Student: The target is a DUF4242 domain-containing protein from a Dehalococcoidia bacterium, possibly just one domain of it. What is the site like?

Tutor: It spans loops and neighbouring stretches of strand and helix, mixing nonpolar and charged side chains. All the structures and binding effects here are computed, not measured.

Student: Here is the target: MGLYKVRRVVGELAQDEVDAAALRSIWCLSDYPNVTWHHSMWDKEAGELICLYEAPNEEIIREHAEAARLPCDEVREVSFIDPQEYLHG

And the starting nanobody, our first lead: QVQLQESGGGLVQAGGSLRLSCAAAGRTDSLVSVGWFRQAPGKEREFVGTMYLSSGTTYYADSVKGRFIISRDNAKNTVYLQMNSLKPEDTAVYYCAAALGLGVRVRNFDYWGQGTQVTVSS

Structure prediction before any mutation:
Amino acid sequence: MGLYKVRRVVGELAQDEVDAAALRSIWCLSDYPNVTWHHSMWDKEAGELICLYEAPNEEIIREHAEAARLPCDEVREVSFIDPQEYLHG
Amino acid sequence: QVQLQESGGGLVQAGGSLRLSCAAAGRTDSLVSVGWFRQAPGKEREFVGTMYLSSGTTYYADSVKGRFIISRDNAKNTVYLQMNSLKPEDTAVYYCAAALGLGVRVRNFDYWGQGTQVTVSS
């Protein structure tokens, strides 16, 4: 299991198109029980989505993207840094 | 299935204008976007612009922004590419493409037309 960043070049989208893509992605995840979607960042000016997943490997992320009809322009394993871990001593 | 047919290509002088049409037929109710791509001799097929059909929102490559306009006529199931202020470097075969999902790369598009030649003379 690893944490993965997925960059998706989508161009300019309206909110309803993002909502539809999110729902399709969730429906497709039922076929991928070892994949967990954490959150995504929508960079409207760059025309990109940056999505964060837990998954066994990159290949299953690319399979899910194809099923959900989402671009998969870059997939990289990353680590999360949580500021809360540093605020309490 | 979806069938796409481009028309409106031709020879035009630099600085001129041309409008391409893309007529869609078949099962078009599942389409998410229609886009335009172009290919100059010896080069890779490149993105020109797209329209997301639900919202009508358009997105363009930097090289054509401000000069090219994508529009549609829902009654005719047709998408247009209005090309203004044409330059010799716009010379290419122009392709209409349609997609069932998101993305702006060639591989993100599921259906393709045959292409129409646009030649811009100096």

Numbering runs sequentially along each chain, with no antibody scheme. Where does the binder sit?

Tutor: Its CDR2 loop meets the target's stretch from Val10 to Glu17, while CDR3 reaches Val9, Val10, Leu13 and the region from Arg69 to Asp73.

Student: Would a variant with Y52L in CDR2 and G101R in CDR3 be preferred over the current lead?

Tutor: No, the lead is predicted to bind far better. Its Tyr52 hydrogen-bonds to the target's Val10 backbone and packs against Leu13 and Glu17, while its Gly101 grazes target Arg69. The variant has no reliable pose. Leucine lacks the hydroxyl, and arginine may repel Arg69, but either could be responsible.

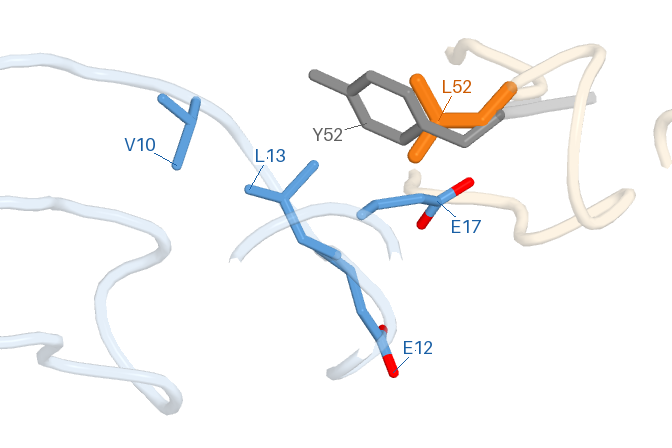
Y52L near target Val10, Leu13 and Glu17, with the old side chain gray, the new one orange and target residues blue. In every panel, a dashed line is a polar contact in that particular model; the discussion ignores those that don't recur across predictions.

Student: How would you categorise Y52D with D110I in CDR3?

Tutor: Strongly affinity-reducing, by prediction. Again the binder cannot be placed with confidence. Aspartate may be unwelcome near the target's Glu17, and isoleucine cannot keep the salt bridge from binder Asp110 to target Arg69.

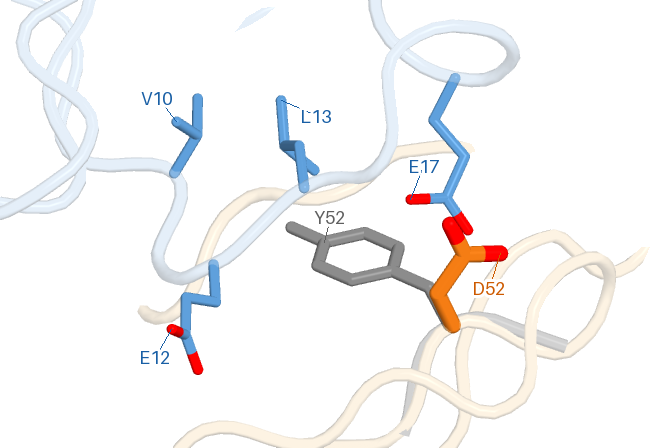
Y52D laid onto the lead's pose, near target Val10, Leu13 and Glu17.

Student: Is the binder improved by Y52F with L100I in CDR3?

Tutor: It appears not; predicted binding worsens. Phe52 still packs on the target's Leu13 and Glu17 but loses the bond to Val10. Ile100 rests against target Arg69, as leucine does, and adds a backbone hydrogen bond to Arg24. Binder Ser54 switches its bond from Asp16 to Glu17. The missing hydroxyl may matter, but it isn't isolated.

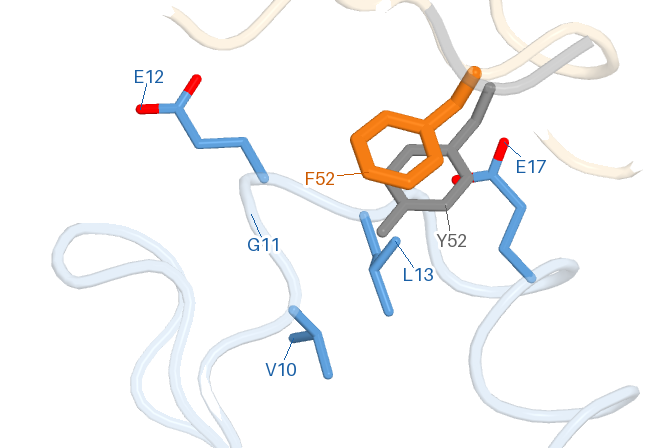
Y52F beside target Val10, Leu13 and Glu17.

Student: Could T57I and Y59F, both in CDR2, cost the binder some grip?

Tutor: No, the modelled grip stays about the same. Ile57 keeps threonine's contact with target Glu12 and adds Ala14, and Phe59 lies against Gly11 as tyrosine does. Binder Leu102 gains Ala21, while Ser54 loses its bond to Asp16. The changes may offset each other.

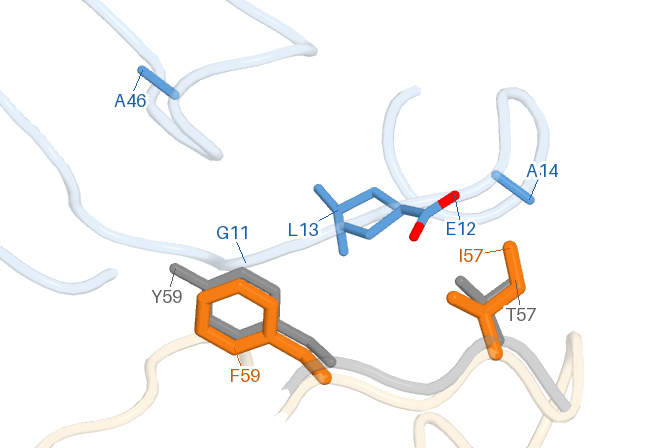
T57I and Y59F near target Gly11, Glu12 and Ala14.

Student: Does Y52N alone make the binder stickier?

Tutor: No, it is predicted to be less sticky. Asn52 hydrogen-bonds to the target's Glu12 backbone instead of Val10 and still touches Glu17, but leaves Leu13. A small polar side chain probably cannot replace the ring's nonpolar packing.

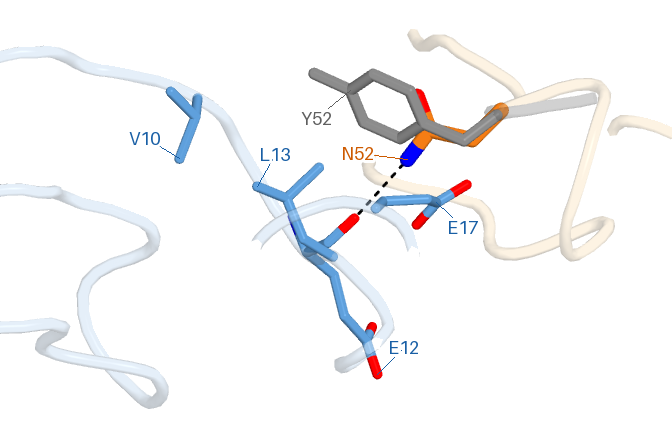
Y52N near target Val10, Glu12, Leu13 and Glu17.

Student: Is binding preserved with S55N in CDR2?

Tutor: No, predicted binding is reduced. Binder Ser55 hydrogen-bonds to target Glu17 through both backbone and side chain, whereas asparagine only brushes Ala14 and Glu17. Binder Ser54 picks up a bond to Glu17, apparently without compensating. Serine's short reach seems to suit this spot.

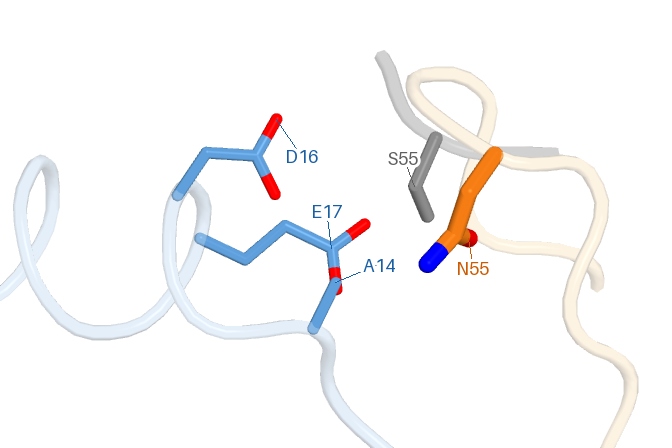
S55N near target Ala14, Asp16 and Glu17.

Student: Would the Y59K variant be preferred?

Tutor: No, the current lead is expected to bind better. Lysine hardly reaches target Gly11, and binder Val104 loses its packing on Val9. Glycine leaves the backbone exposed, which a flat ring probably covers better than a flexible, charged chain.

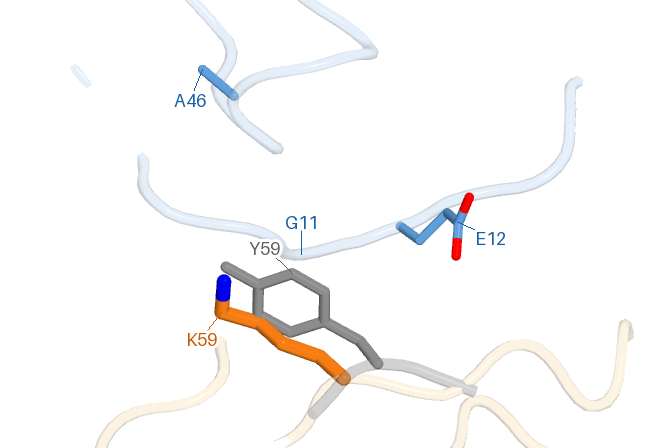
Y59K near target Gly11 and Glu12.

Student: How would you categorise V104I with D110R, both in CDR3?

Tutor: About affinity-neutral in the predictions. Ile104 keeps target Val9 and adds Gly11, while Arg110 loses the Arg69 bridge and finds no stable partner. Binder Leu102 gains Ala21, Arg105 packs against Asp73, and Ser54 trades Asp16 for Glu17. Better packing may balance the lost bridge.

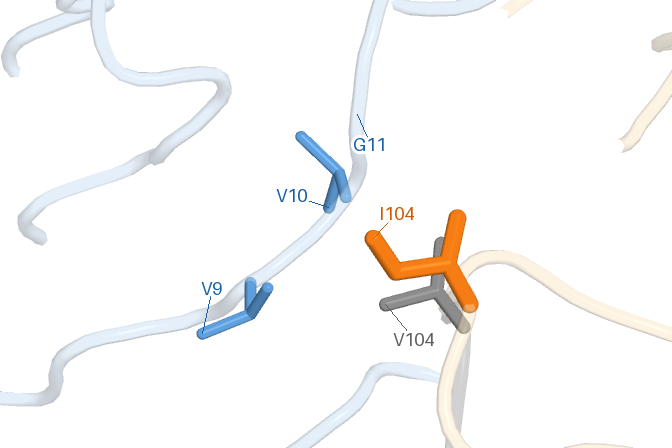
V104I beside target Val9, Val10 and Gly11.

Student: Is the binder improved by T57L?

Tutor: It appears so; predicted binding strengthens, and this becomes the current lead. Where threonine packs only on target Glu12, leucine also covers Leu13 and Ala14. Binder Tyr52 gains packing on Val10, Ser54 on Glu17, and Leu102 on Ala21. Leucine branches farther from the backbone than isoleucine, which may explain why it reaches Leu13 and the earlier Ile57 does not.

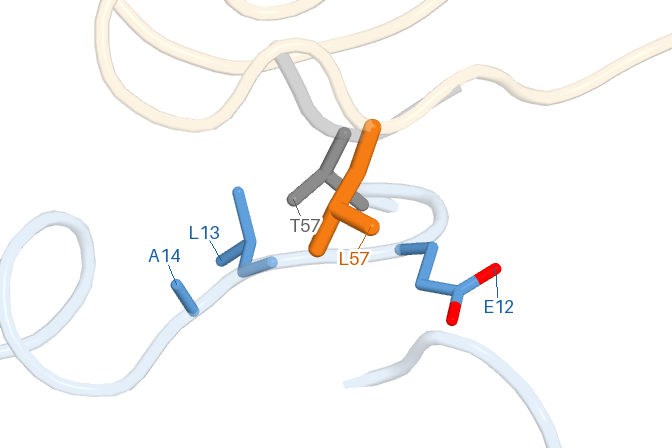
T57L beside target Glu12, Leu13 and Ala14.

Student: Could G101M with N108W, both in CDR3, cost this lead some grip?

Tutor: Yes, the predicted grip loosens greatly, leaving no dependable pose. Binder Gly101 and Asn108 only skim target Arg69 and Pro71 respectively, so lost contacts explain little. The added bulk may not fit, or the loop may need glycine's flexibility.

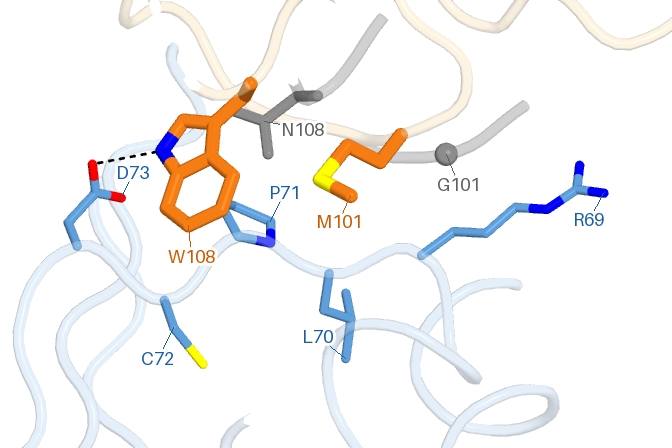
G101M and N108W near target Arg69, Leu70 and Pro71.

Student: Does L102S with R105I, also in CDR3, make it stickier?

Tutor: No, far less sticky by prediction, with no trustworthy pose. Binder Leu102 nestles among target Val10, Leu13 and Ala21, and its backbone hydrogen-bonds to that of Arg69. Binder Arg105 forms a salt bridge with Asp73. Serine likely leaves the hydrophobic patch uncovered, and isoleucine cannot pair with an acid.

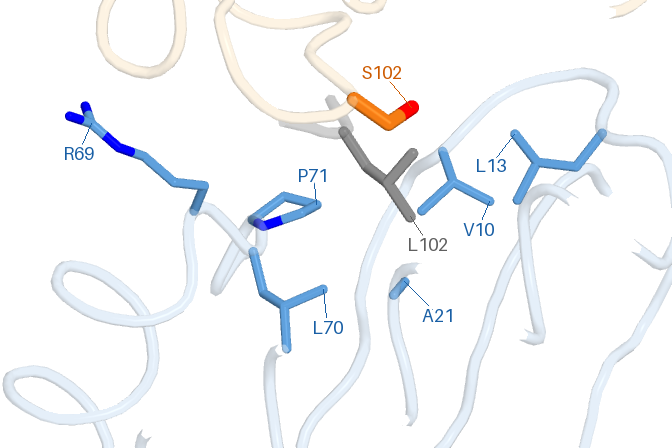
L102S laid onto the lead's pose, among target Val10, Leu13, Ala21 and Arg69.

Student: Is binding preserved with R105L alone?

Tutor: No, computed binding is reduced. Leucine loses the bridge and scarcely meets target Asp73. Binder Arg107 moves from Glu66 to bridge Asp73, and Leu102 exchanges Ala21 for Pro71. That rearrangement falls short, suggesting Asp73 is best paired from position 105.

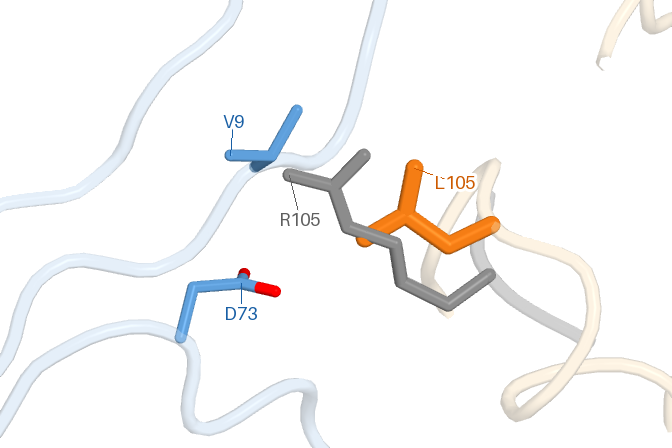
R105L near target Val9 and Asp73.

Student: Would the L100E variant be preferred?

Tutor: No; neither is predicted to bind noticeably better. Glu100 keeps leucine's packing on target Arg69, adding a salt bridge to it and a backbone hydrogen bond to Arg24. The cost of pulling a charge out of water may cancel those gains.

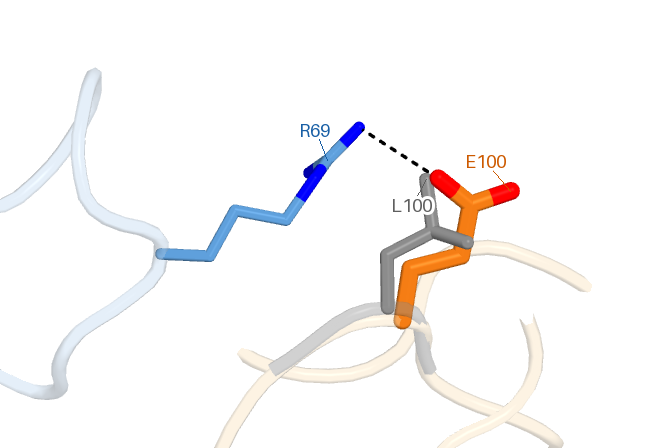
L100E beside target Arg69.

Student: How would you categorise R107H with D110W in CDR3?

Tutor: Sharply affinity-reducing, as modelled. His107 gives up the bridge to target Glu66 and makes no lasting contact, while Trp110 gives up the bridge to Arg69 and only grazes it. Losing both may be too much, or tryptophan's bulk may disturb the loop.

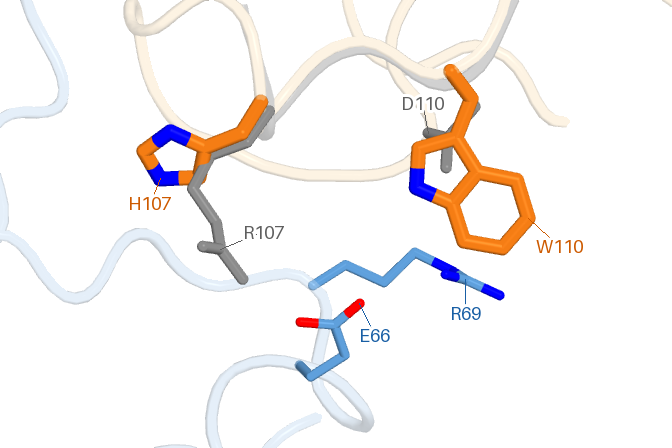
R107H and D110W near target Glu66 and Arg69.

Student: Is the binder improved by V104I with D110E?

Tutor: It appears so; predicted binding improves, and both substitutions join Leu57 in the current lead. Ile104 still packs on target Val9, Glu110 still bridges Arg69, and binder Arg107 lets go of Glu66. The contacts don't explain the gain. Slightly larger side chains may fit better, but neither can be credited alone.

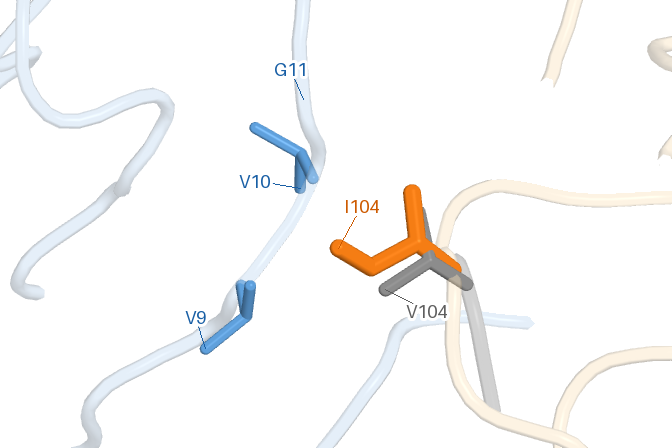
V104I beside target Val9, Val10 and Gly11.

Student: Could Y52M with S54P in CDR2 cost it some grip?

Tutor: No, the predicted grip tightens, making this the current lead. Met52 keeps target Leu13 and Glu17, though it loses tyrosine's bond to Val10 and its packing on Val10 and Glu12. Pro54 rests on Glu17 as serine does. The contacts again leave the gain unexplained; perhaps proline stiffens the loop while flexible methionine adapts to Leu13. In this setting the tyrosine hydroxyl seems dispensable.

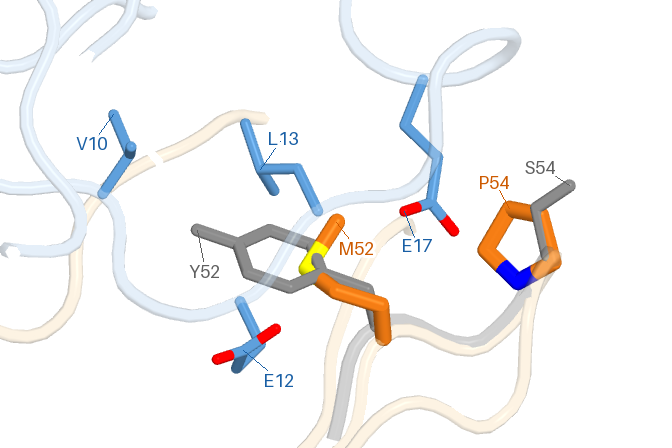
Y52M and S54P near target Val10, Leu13 and Glu17.

Student: Which design is best overall?

Tutor: That one, carrying Y52M, S54P, T57L, V104I and D110E. It has a confidently modelled interface and is predicted to bind far better than the starting nanobody.

Its sequence is: QVQLQESGGGLVQAGGSLRLSCAAAGRTDSLVSVGWFRQAPGKEREFVGTMMLPSGLTYYADSVKGRFIISRDNAKNTVYLQMNSLKPEDTAVYYCAAALGLGIRVRNFEYWGQGTQVTVSS

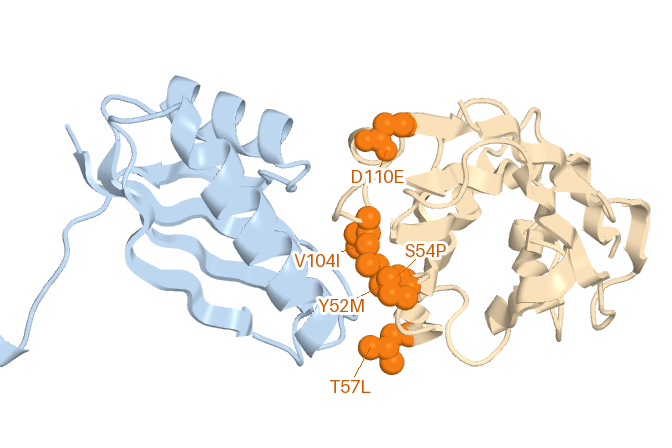
The final complex, with the target pale blue, the binder pale orange and side chains that differ from the start as orange spheres.

Student: So what does this target want from a binder?

Tutor: The predictions favor nonpolar cover around the target's Leu13, from binder Leu57, Leu102 and Met52, the last accompanied by Pro54. They also favor Ile104 against Val9, a ring at 59 over Gly11, a small hydrogen-bonding Ser55 at Glu17, and Arg105 paired with Asp73. Position 100 accepts leucine or glutamate against Arg69. An acid at 110 is a reasonable choice, though its bridge to Arg69 is not a steady feature of the final model.

They disfavor asparagine at 52 or 55, lysine at 59 and leucine at 105. On the weaker evidence of paired substitutions, they also warn against leucine, aspartate or phenylalanine at 52, serine at 102, bulk at 101 or 108, and removing the charges at 107 and 110 together.